Stepwise changes to a minibinder for a Bacteroides HEAT repeat domain-containing protein

The target was a HEAT repeat domain-containing protein from Bacteroides.

Target sequence: MENFNYNSVPFNYLHCLNPACSRSSNCLRHLAAQHVPAEVARIMAVNPANYPSEAERCIYFRSTEKQRYAWGISALFDNIPYKKAIYLKREIHDLYPRTTYYRILHQERGLSPAEQERISGLFTQIGIGEAPAFDRYTEEYEWDEQHTPKGCVAP

Starting binder sequence: GNDNENKLPGESPREQKQRINAKLYKLQGEIVKSGLSDAKKAKLLAAIQRVVAARGDNLGRYDRRVDELIAVFKAQ

Predicted complex (target, then binder):
Amino acid sequence: MENFNYNSVPFNYLHCLNPACSRSSNCLRHLAAQHVPAEVARIMAVNPANYPSEAERCIYFRSTEKQRYAWGISALFDNIPYKKAIYLKREIHDLYPRTTYYRILHQERGLSPAEQERISGLFTQIGIGEAPAFDRYTEEYEWDEQHTPKGCVAP
Amino acid sequence: GNDNENKLPGESPREQKQRINAKLYKLQGEIVKSGLSDAKKAKLLAAIQRVVAARGDNLGRYDRRVDELIAVFKAQ
């Protein structure tokens, strides 16, 4: 955890201070709580009265498993037949507002695993068996609780 | 718009989010430790909550609104 940057923790992210939690080593709320700098005057925390009796039933649990975000689609079509590439470009362009599409293209906006899966589905739909090859990848903690639904666009 | 007005040269969206968070953590700490009245502190802390709740996807606007709050605090 030597690379943990507390400035990555969203303001008002719910921390967990439960010392008895058996899942604490895998919980993002606990990880955030371990790294609160002295200059941070206030944190949001799970009310101790609501700590679950069993960690496996905790409604607040958020995994520390990092998600693989993809960045950039400039090389996405390099090995795809021309007509199929035109179709895919059009379909991907239609998934996003115009400005968002160009931010994705220029690595200014990342693609969540769900978005990568949706693009992979477009490849499969037109008979391309190889997975999409994005330009760059990062491993990110999943701070945004809205990434649960399929096809959601990441900020 | 002015979506990228506060963005630093070459700054990624992740880096901008981190920088905004750092400003918010610093502002909150300064308000709490200030000599302002409890009523003024409560008003400023509530303003932080409103800006954070309304942040949306537009990082440039979010960054500007945070800077506006910092300016309001410093004018106290």

Every structure and binding outcome here came from prediction, and none was measured.

Step 1 made the replacements R14K and V32A in the first helix of the starting binder, which served as the template. Arg14 had formed a salt bridge with the target's Glu140, and Val32 had rested against the target's Ala41. Predicted binding was far weaker, and the variant could not be placed reliably on the target. Lysine kept the charge but lacked arginine's broad guanidinium group, while alanine offered less nonpolar surface, so either change might have been responsible.

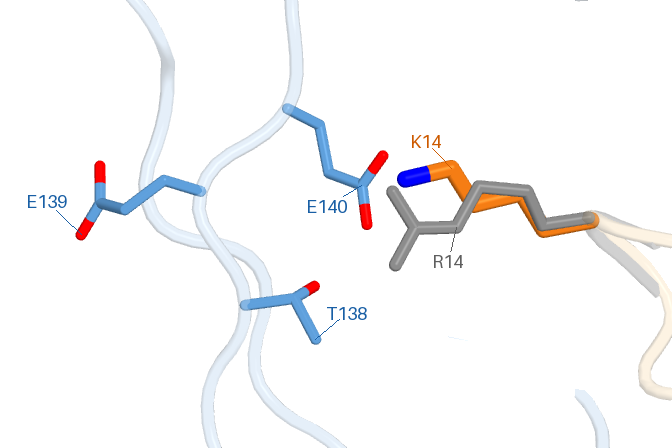
R14K is overlaid on the template's pose near the target's Thr138, Glu139 and Glu140, with the old side chain gray, the new one orange and target residues blue. Each close-up shows one of several predicted models, with close polar atoms joined by dashes; some don't hold up in repeat predictions, and the text doesn't count them.

Step 2 tried N21L and L24D in the same helix. Asn21 had hydrogen-bonded to the backbone of the target's Asn7 and Val9, and Leu24 had leaned on the target's Phe11. The pair was expected to hurt severely, and no trustworthy pose emerged. A leucine side chain cannot make hydrogen bonds, and aspartate is a poor partner for an aromatic face, so both were plausible causes.

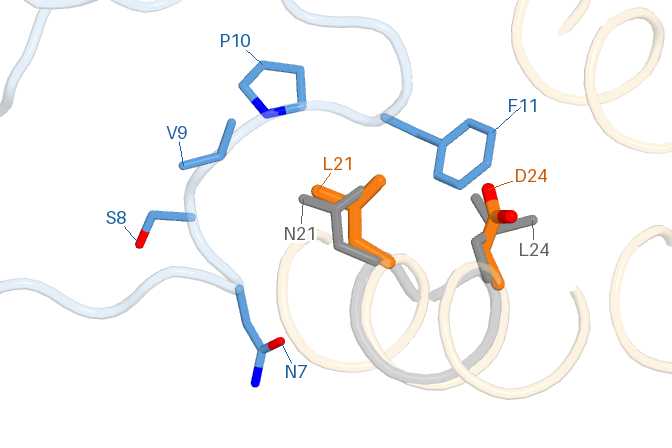
N21L and L24D are overlaid on the template's pose beside target residues Asn7 through Phe11.

Step 3 combined N21L with K7H and Q49F. Besides the backbone bonds of Asn21, this involved Lys7, a loop residue that grazed the target's Glu108, and Gln49, which hydrogen-bonded from the second helix to the target's Asn12. The predicted effect was strongly negative, again without a dependable pose. The recurrence of N21L cast suspicion on it, although Q49F also removed a hydrogen-bonding group. The starting design remained the template.

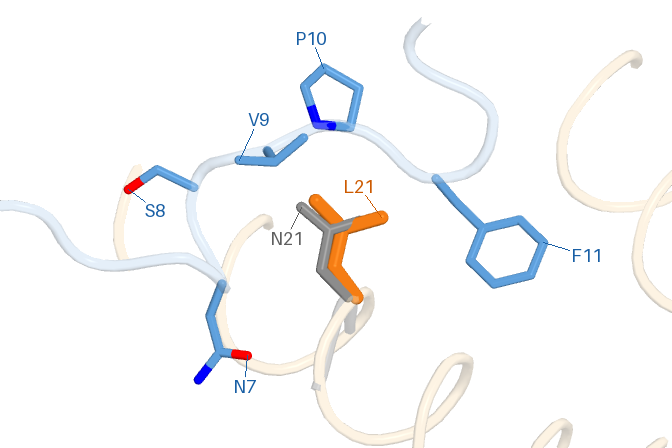
N21L is shown on the template's pose, next to the target's Asn7, Val9 and Phe11.

Step 4 introduced P13D in the first helix, where the proline had sat against the target's Glu108. The replacement was predicted to boost binding. Asp13 formed a salt bridge with the target's Arg103, and its backbone hydrogen-bonded to that of Glu108, while the binder's Ser12 settled against Glu108 too. The new charge pair and the backbone NH, which proline lacks, could both have contributed. They apparently outweighed the close approach of the binder's Lys7 and Arg14 to the target's Arg103 and Arg136, respectively. This variant became the template.

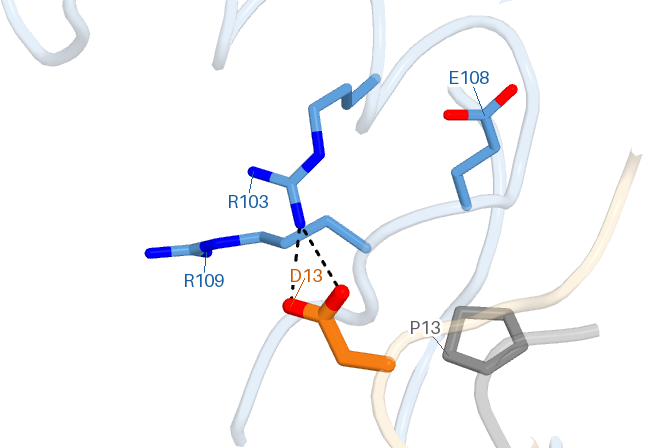
P13D is shown with the target's Arg103, Glu108 and Arg109.

Step 5 paired Y25R with V32D, both in the first helix. Tyr25 had lain against the target's Tyr6, Phe11 and Val40 and hydrogen-bonded to the backbone of Val9 and Pro10, while Val32 had touched the target's Ala41. Predicted binding was stronger. Arg25 preserved the tyrosine's contacts, as suits a long side chain with a polar tip, and Asp32 made a salt bridge with the target's Arg42. The binder's Gln28 lost its bond to the Arg42 backbone and Leu45 drew away from Arg42, but Arg14 no longer crowded the target's Arg136. The salt bridge was an appealing explanation, though neither replacement was tested alone. Both were carried forward.

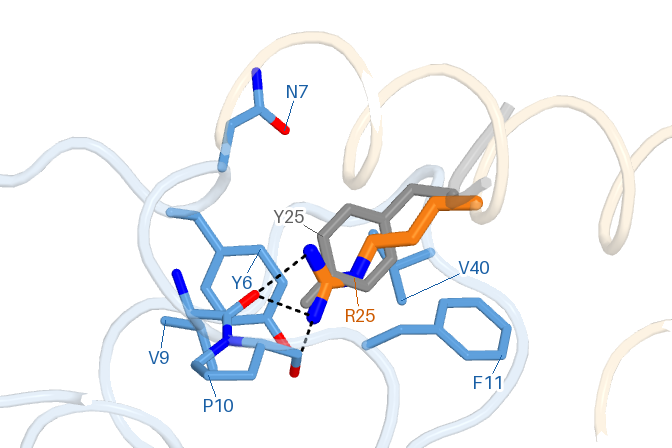
Y25R is shown among the target's Tyr6, Val9, Pro10, Phe11 and Val40.

Step 6 made A22I, R25Y and L45F. Ala22 in the first helix and Leu45 in the second had only brushed the target's Asn7 and Arg42, respectively, and Arg25 had occupied the site around Phe11. The set was predicted to diminish binding sharply. Ile22 now pressed on Asn7 and Phe45 on Arg42, while Tyr25 kept the same packing but lost the bond to the Pro10 backbone. Other contacts were gained, including one from the binder's Asn21 to the Phe11 backbone, so the contacts did not readily explain so large a drop. The template was kept.

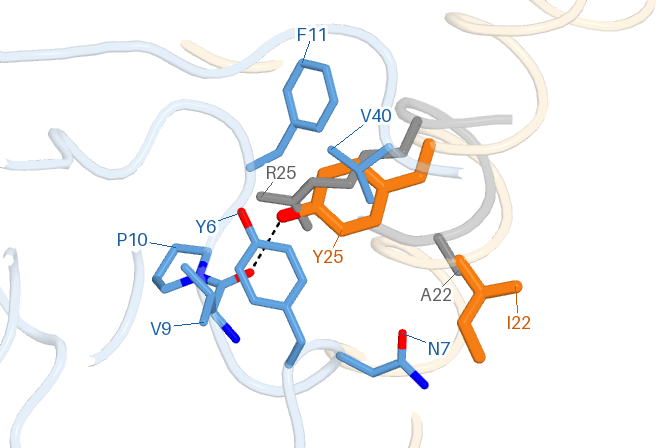
R25Y and A22I are shown with the target's Tyr6, Asn7, Pro10, Phe11 and Val40.

Step 7 tested Q18R and Q49E. Gln18, in the first helix, had hydrogen-bonded to the target's Asn5 and Ser8 and touched Asn7, and Gln49 had bonded to the target's Asn12. Predicted binding was essentially unchanged. Arg18 gave up the Asn5 bond but kept the one to Ser8 and lay along Asn7 and Ser8. Glu49 still bonded to Asn12, presumably because glutamate accepts hydrogen bonds much as glutamine does. Neither replacement was retained.

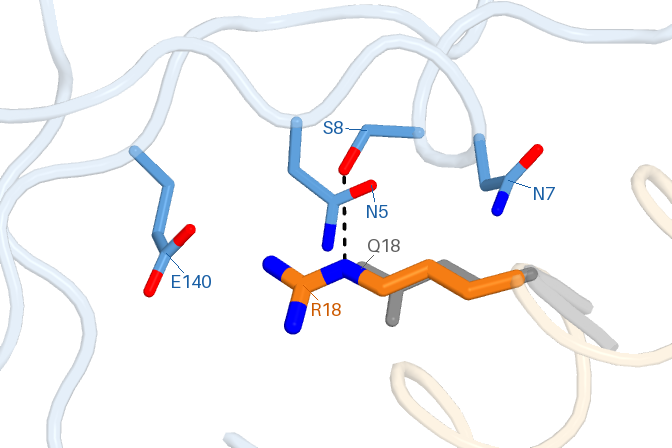
Q18R is shown near the target's Asn5, Asn7, Ser8 and Glu140.

Step 8 applied Q18R alone, again exchanging the glutamine that bonded to the target's Asn5 and Ser8. The predicted effect was neutral. Arg18 hydrogen-bonded to Ser8 and rested against Asn5, Asn7 and Ser8, so added packing may have offset the missing bond. The template stayed as it was.

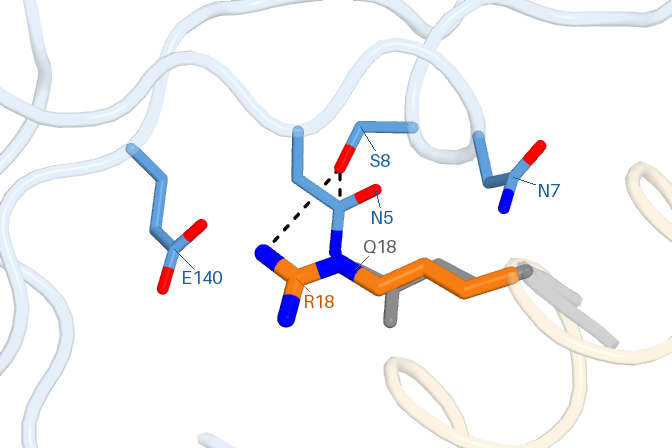
Q18R, as a single replacement, is shown with the target's Asn5, Asn7 and Ser8.

Step 9 made R25E, changing the residue that lay against the target's Tyr6, Phe11 and Val40 and bonded to the backbone of Val9 and Pro10. This was expected to hurt greatly, and the variant had no reliable pose. Here the loss belonged to one position. Glutamate is shorter than arginine or tyrosine and, when charged, cannot donate a hydrogen bond, so it probably could neither fill the site nor satisfy the backbone carbonyls.

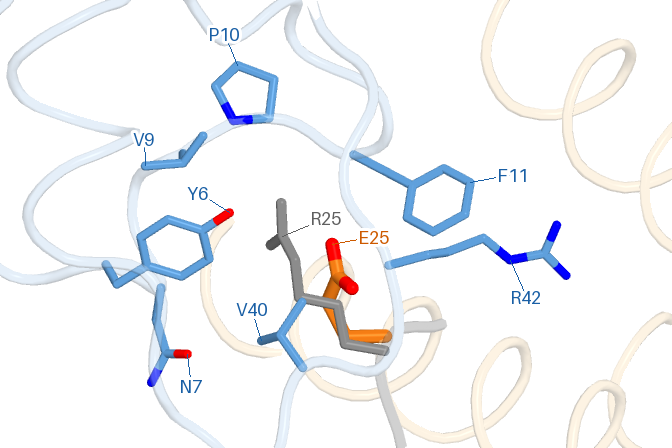
R25E is shown with the target's Tyr6, Val9, Pro10, Phe11, Val40 and Arg42.

Step 10 brought R25K together with D32T, altering both the arginine beside the target's Phe11 and the aspartate paired with the target's Arg42. Predicted binding was much weaker. Lys25 still touched Tyr6 and Phe11 and bonded to the backbone of Tyr6 and Val9, but it missed Val40 and Pro10. Thr32 rested on Ala41, and the salt bridge was gone. Either loss could have mattered, but keeping a positive charge at position 25 was not enough to preserve the template's contacts.

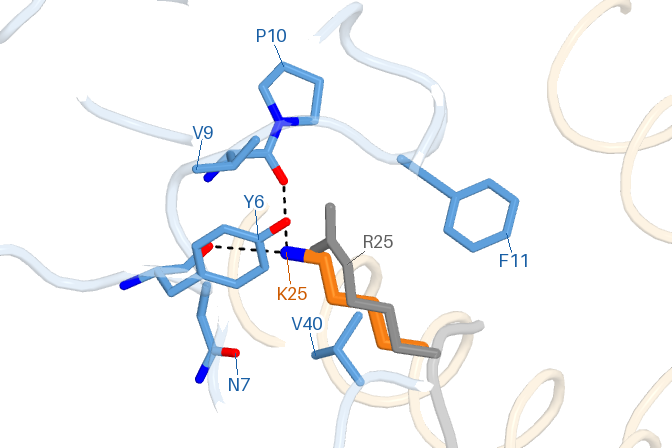
R25K is shown amid the target's Tyr6, Val9, Pro10, Phe11 and Val40.

Step 11 combined K17E, Q18R and D57K. Lys17 in the first helix had skimmed the target's Asn7, Gln18 had bonded to Asn5 and Ser8, and Asp57, in a loop, had been at the edge of the target's Pro155. The combination was expected to help. Glu17 remained marginal to Asn7, Arg18 touched Asn7 and bonded to Ser8, and Lys57 had no lasting target contact. These contacts did not account for the gain. Since Q18R alone had been neutral, the charge reversals may have acted indirectly, perhaps on the binder's own stability. All three entered the template.

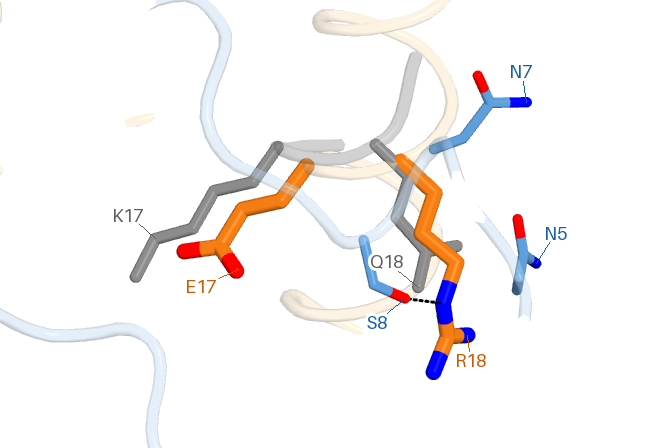
Q18R and K17E are shown beside the target's Asn5, Asn7 and Ser8.

Step 12 made S12E in the loop before the first helix, where the serine had nestled against the target's Glu108. The predicted effect was negative. Glu12 found no steady partner, and the binder shifted, bringing its Leu8 against the target's Tyr69. Glu108 lost both a salt bridge from the binder's Lys7 and its backbone bond with Asp13. Repulsion between the glutamates was a likely cause, perhaps compounded by the larger side chain. Ser12 was kept.

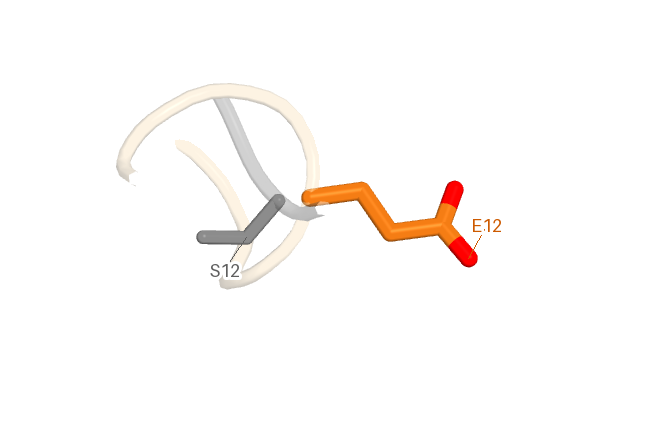
S12E is shown with the template overlaid on the variant's pose, with no target residue near enough to draw.

Step 13 introduced R14E, E17D and R18I along the first helix. Arg14 had lain against the target's Trp71 and paired with Glu140, Glu17 had hardly reached Asn7, and Arg18 had bonded to Ser8. The set was predicted to diminish binding. Glu14 put a negative charge near Glu140, Asp17 made no steady contact, and Ile18 touched Asn7 and Ser8 without a hydrogen bond. The binder's Gln28 also left Phe11, although other residues gained contact with Asn7. Turning a salt bridge into a repulsion seemed the likeliest cause, but it was not isolated. The template was retained.

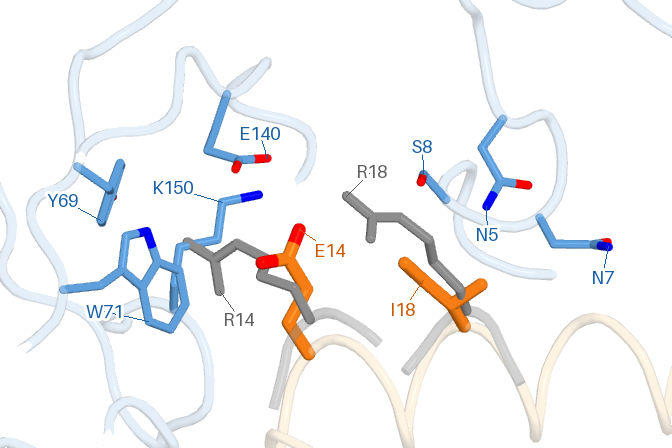
R14E and R18I are shown with the target's Asn7, Ser8, Tyr69, Trp71 and Glu140.

Step 14 tried I48D and K57L. Ile48, in the second helix, had been in contact with the target's Phe11, whereas Lys57 had no regular partner. Predicted binding was far weaker. Neither new residue held a target contact, and added packing by the binder's Arg18 on Ser8 and Arg55 on Pro10 did not compensate. Swapping part of the nonpolar cover of Phe11 for a charge was the more direct explanation, though K57L may have contributed.

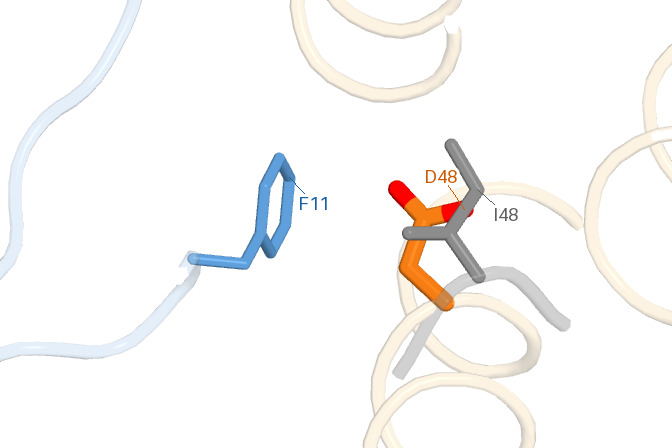
I48D is shown next to the target's Phe11.

Step 15 made A22N and R25A. Ala22 had been just within reach of the target's Asn7, while Arg25 had supplied packing around Phe11 and bonds to the Val9 and Pro10 backbone. The predicted effect was strongly negative, with no credible pose. An alanine side chain could provide neither the reach nor the hydrogen bonds. That agreed with step 9, although A22N could not be cleared.

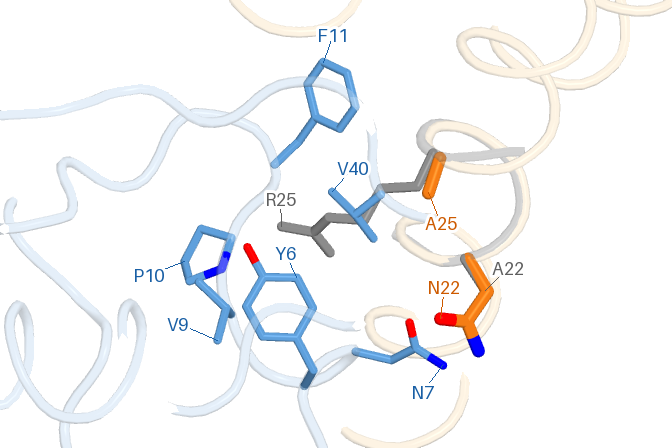
R25A and A22N are overlaid on the template's pose near the target's Tyr6, Asn7, Phe11 and Val40.

Step 16 paired Q28E with L45Q. Gln28, in the first helix, had lain against the target's Phe11 and Arg42, and Leu45 had only grazed Arg42. The replacements were expected to hurt. Glu28 kept the same neighbors without forming a salt bridge, and Gln45 came to rest on Arg42. The contacts gave no clear reason, though a charge beside Phe11 or the loss of leucine's packing within the binder might have been costly. Neither was kept.

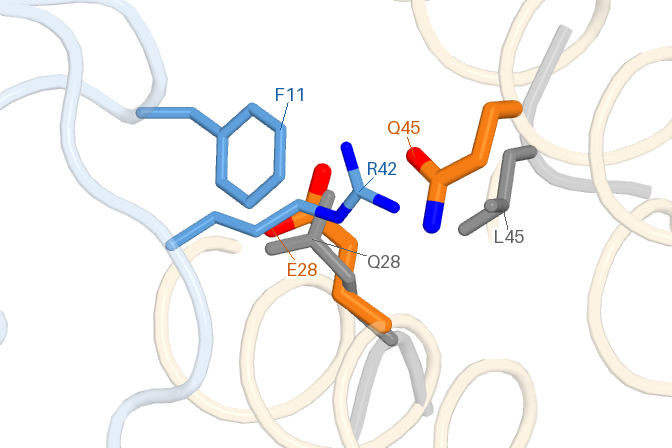
Q28E and L45Q are shown with the target's Phe11 and Arg42.

The best design was the template from step 11, carrying P13D, K17E, Q18R, Y25R, V32D and D57K. Its predicted binding was far stronger than that of the starting design, and its interface was modelled with confidence.

Final binder sequence: GNDNENKLPGESDREQERRINAKLRKLQGEIDKSGLSDAKKAKLLAAIQRVVAARGKNLGRYDRRVDELIAVFKAQ

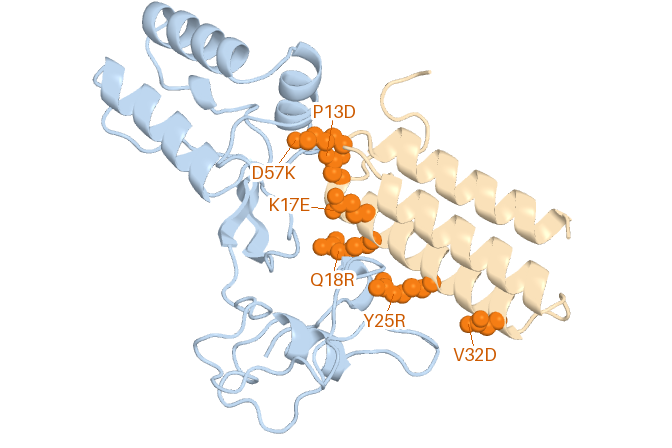
The final complex is shown with the target pale blue, the binder pale orange and the side chains that differ from the start as orange spheres.

The predictions favored a binder built around the target's Phe11 loop. Nonpolar Leu24, Ile48 and Val52, together with neutral Gln28, covered the ring, and every variant with an acidic residue at 24, 28 or 48 fared worse, though always alongside another replacement. Position 25 called for a long hydrogen-bond donor that could reach the target's Val40 and the backbone of Val9 and Pro10. Arginine did so in the best design, as tyrosine had at the start, while glutamate and the variants carrying lysine or alanine fared poorly. Asn21 supplied further bonds to the target's backbone and appeared worth keeping. Positions 18 and 49 tolerated other polar residues that preserved the bonds to the target's Ser8 and Asn12.

Around that center, the predictions favored complementary charges: the binder's Asp13 with the target's Arg103, Arg14 with Glu140, Asp32 with Arg42, and Lys7 with Glu108, next to a small, neutral Ser12. They argued against acidic side chains facing the target's Glu108 or Glu140, against charges in the nonpolar cover of Phe11, and against giving up hydrogen bonds to the backbone of that loop.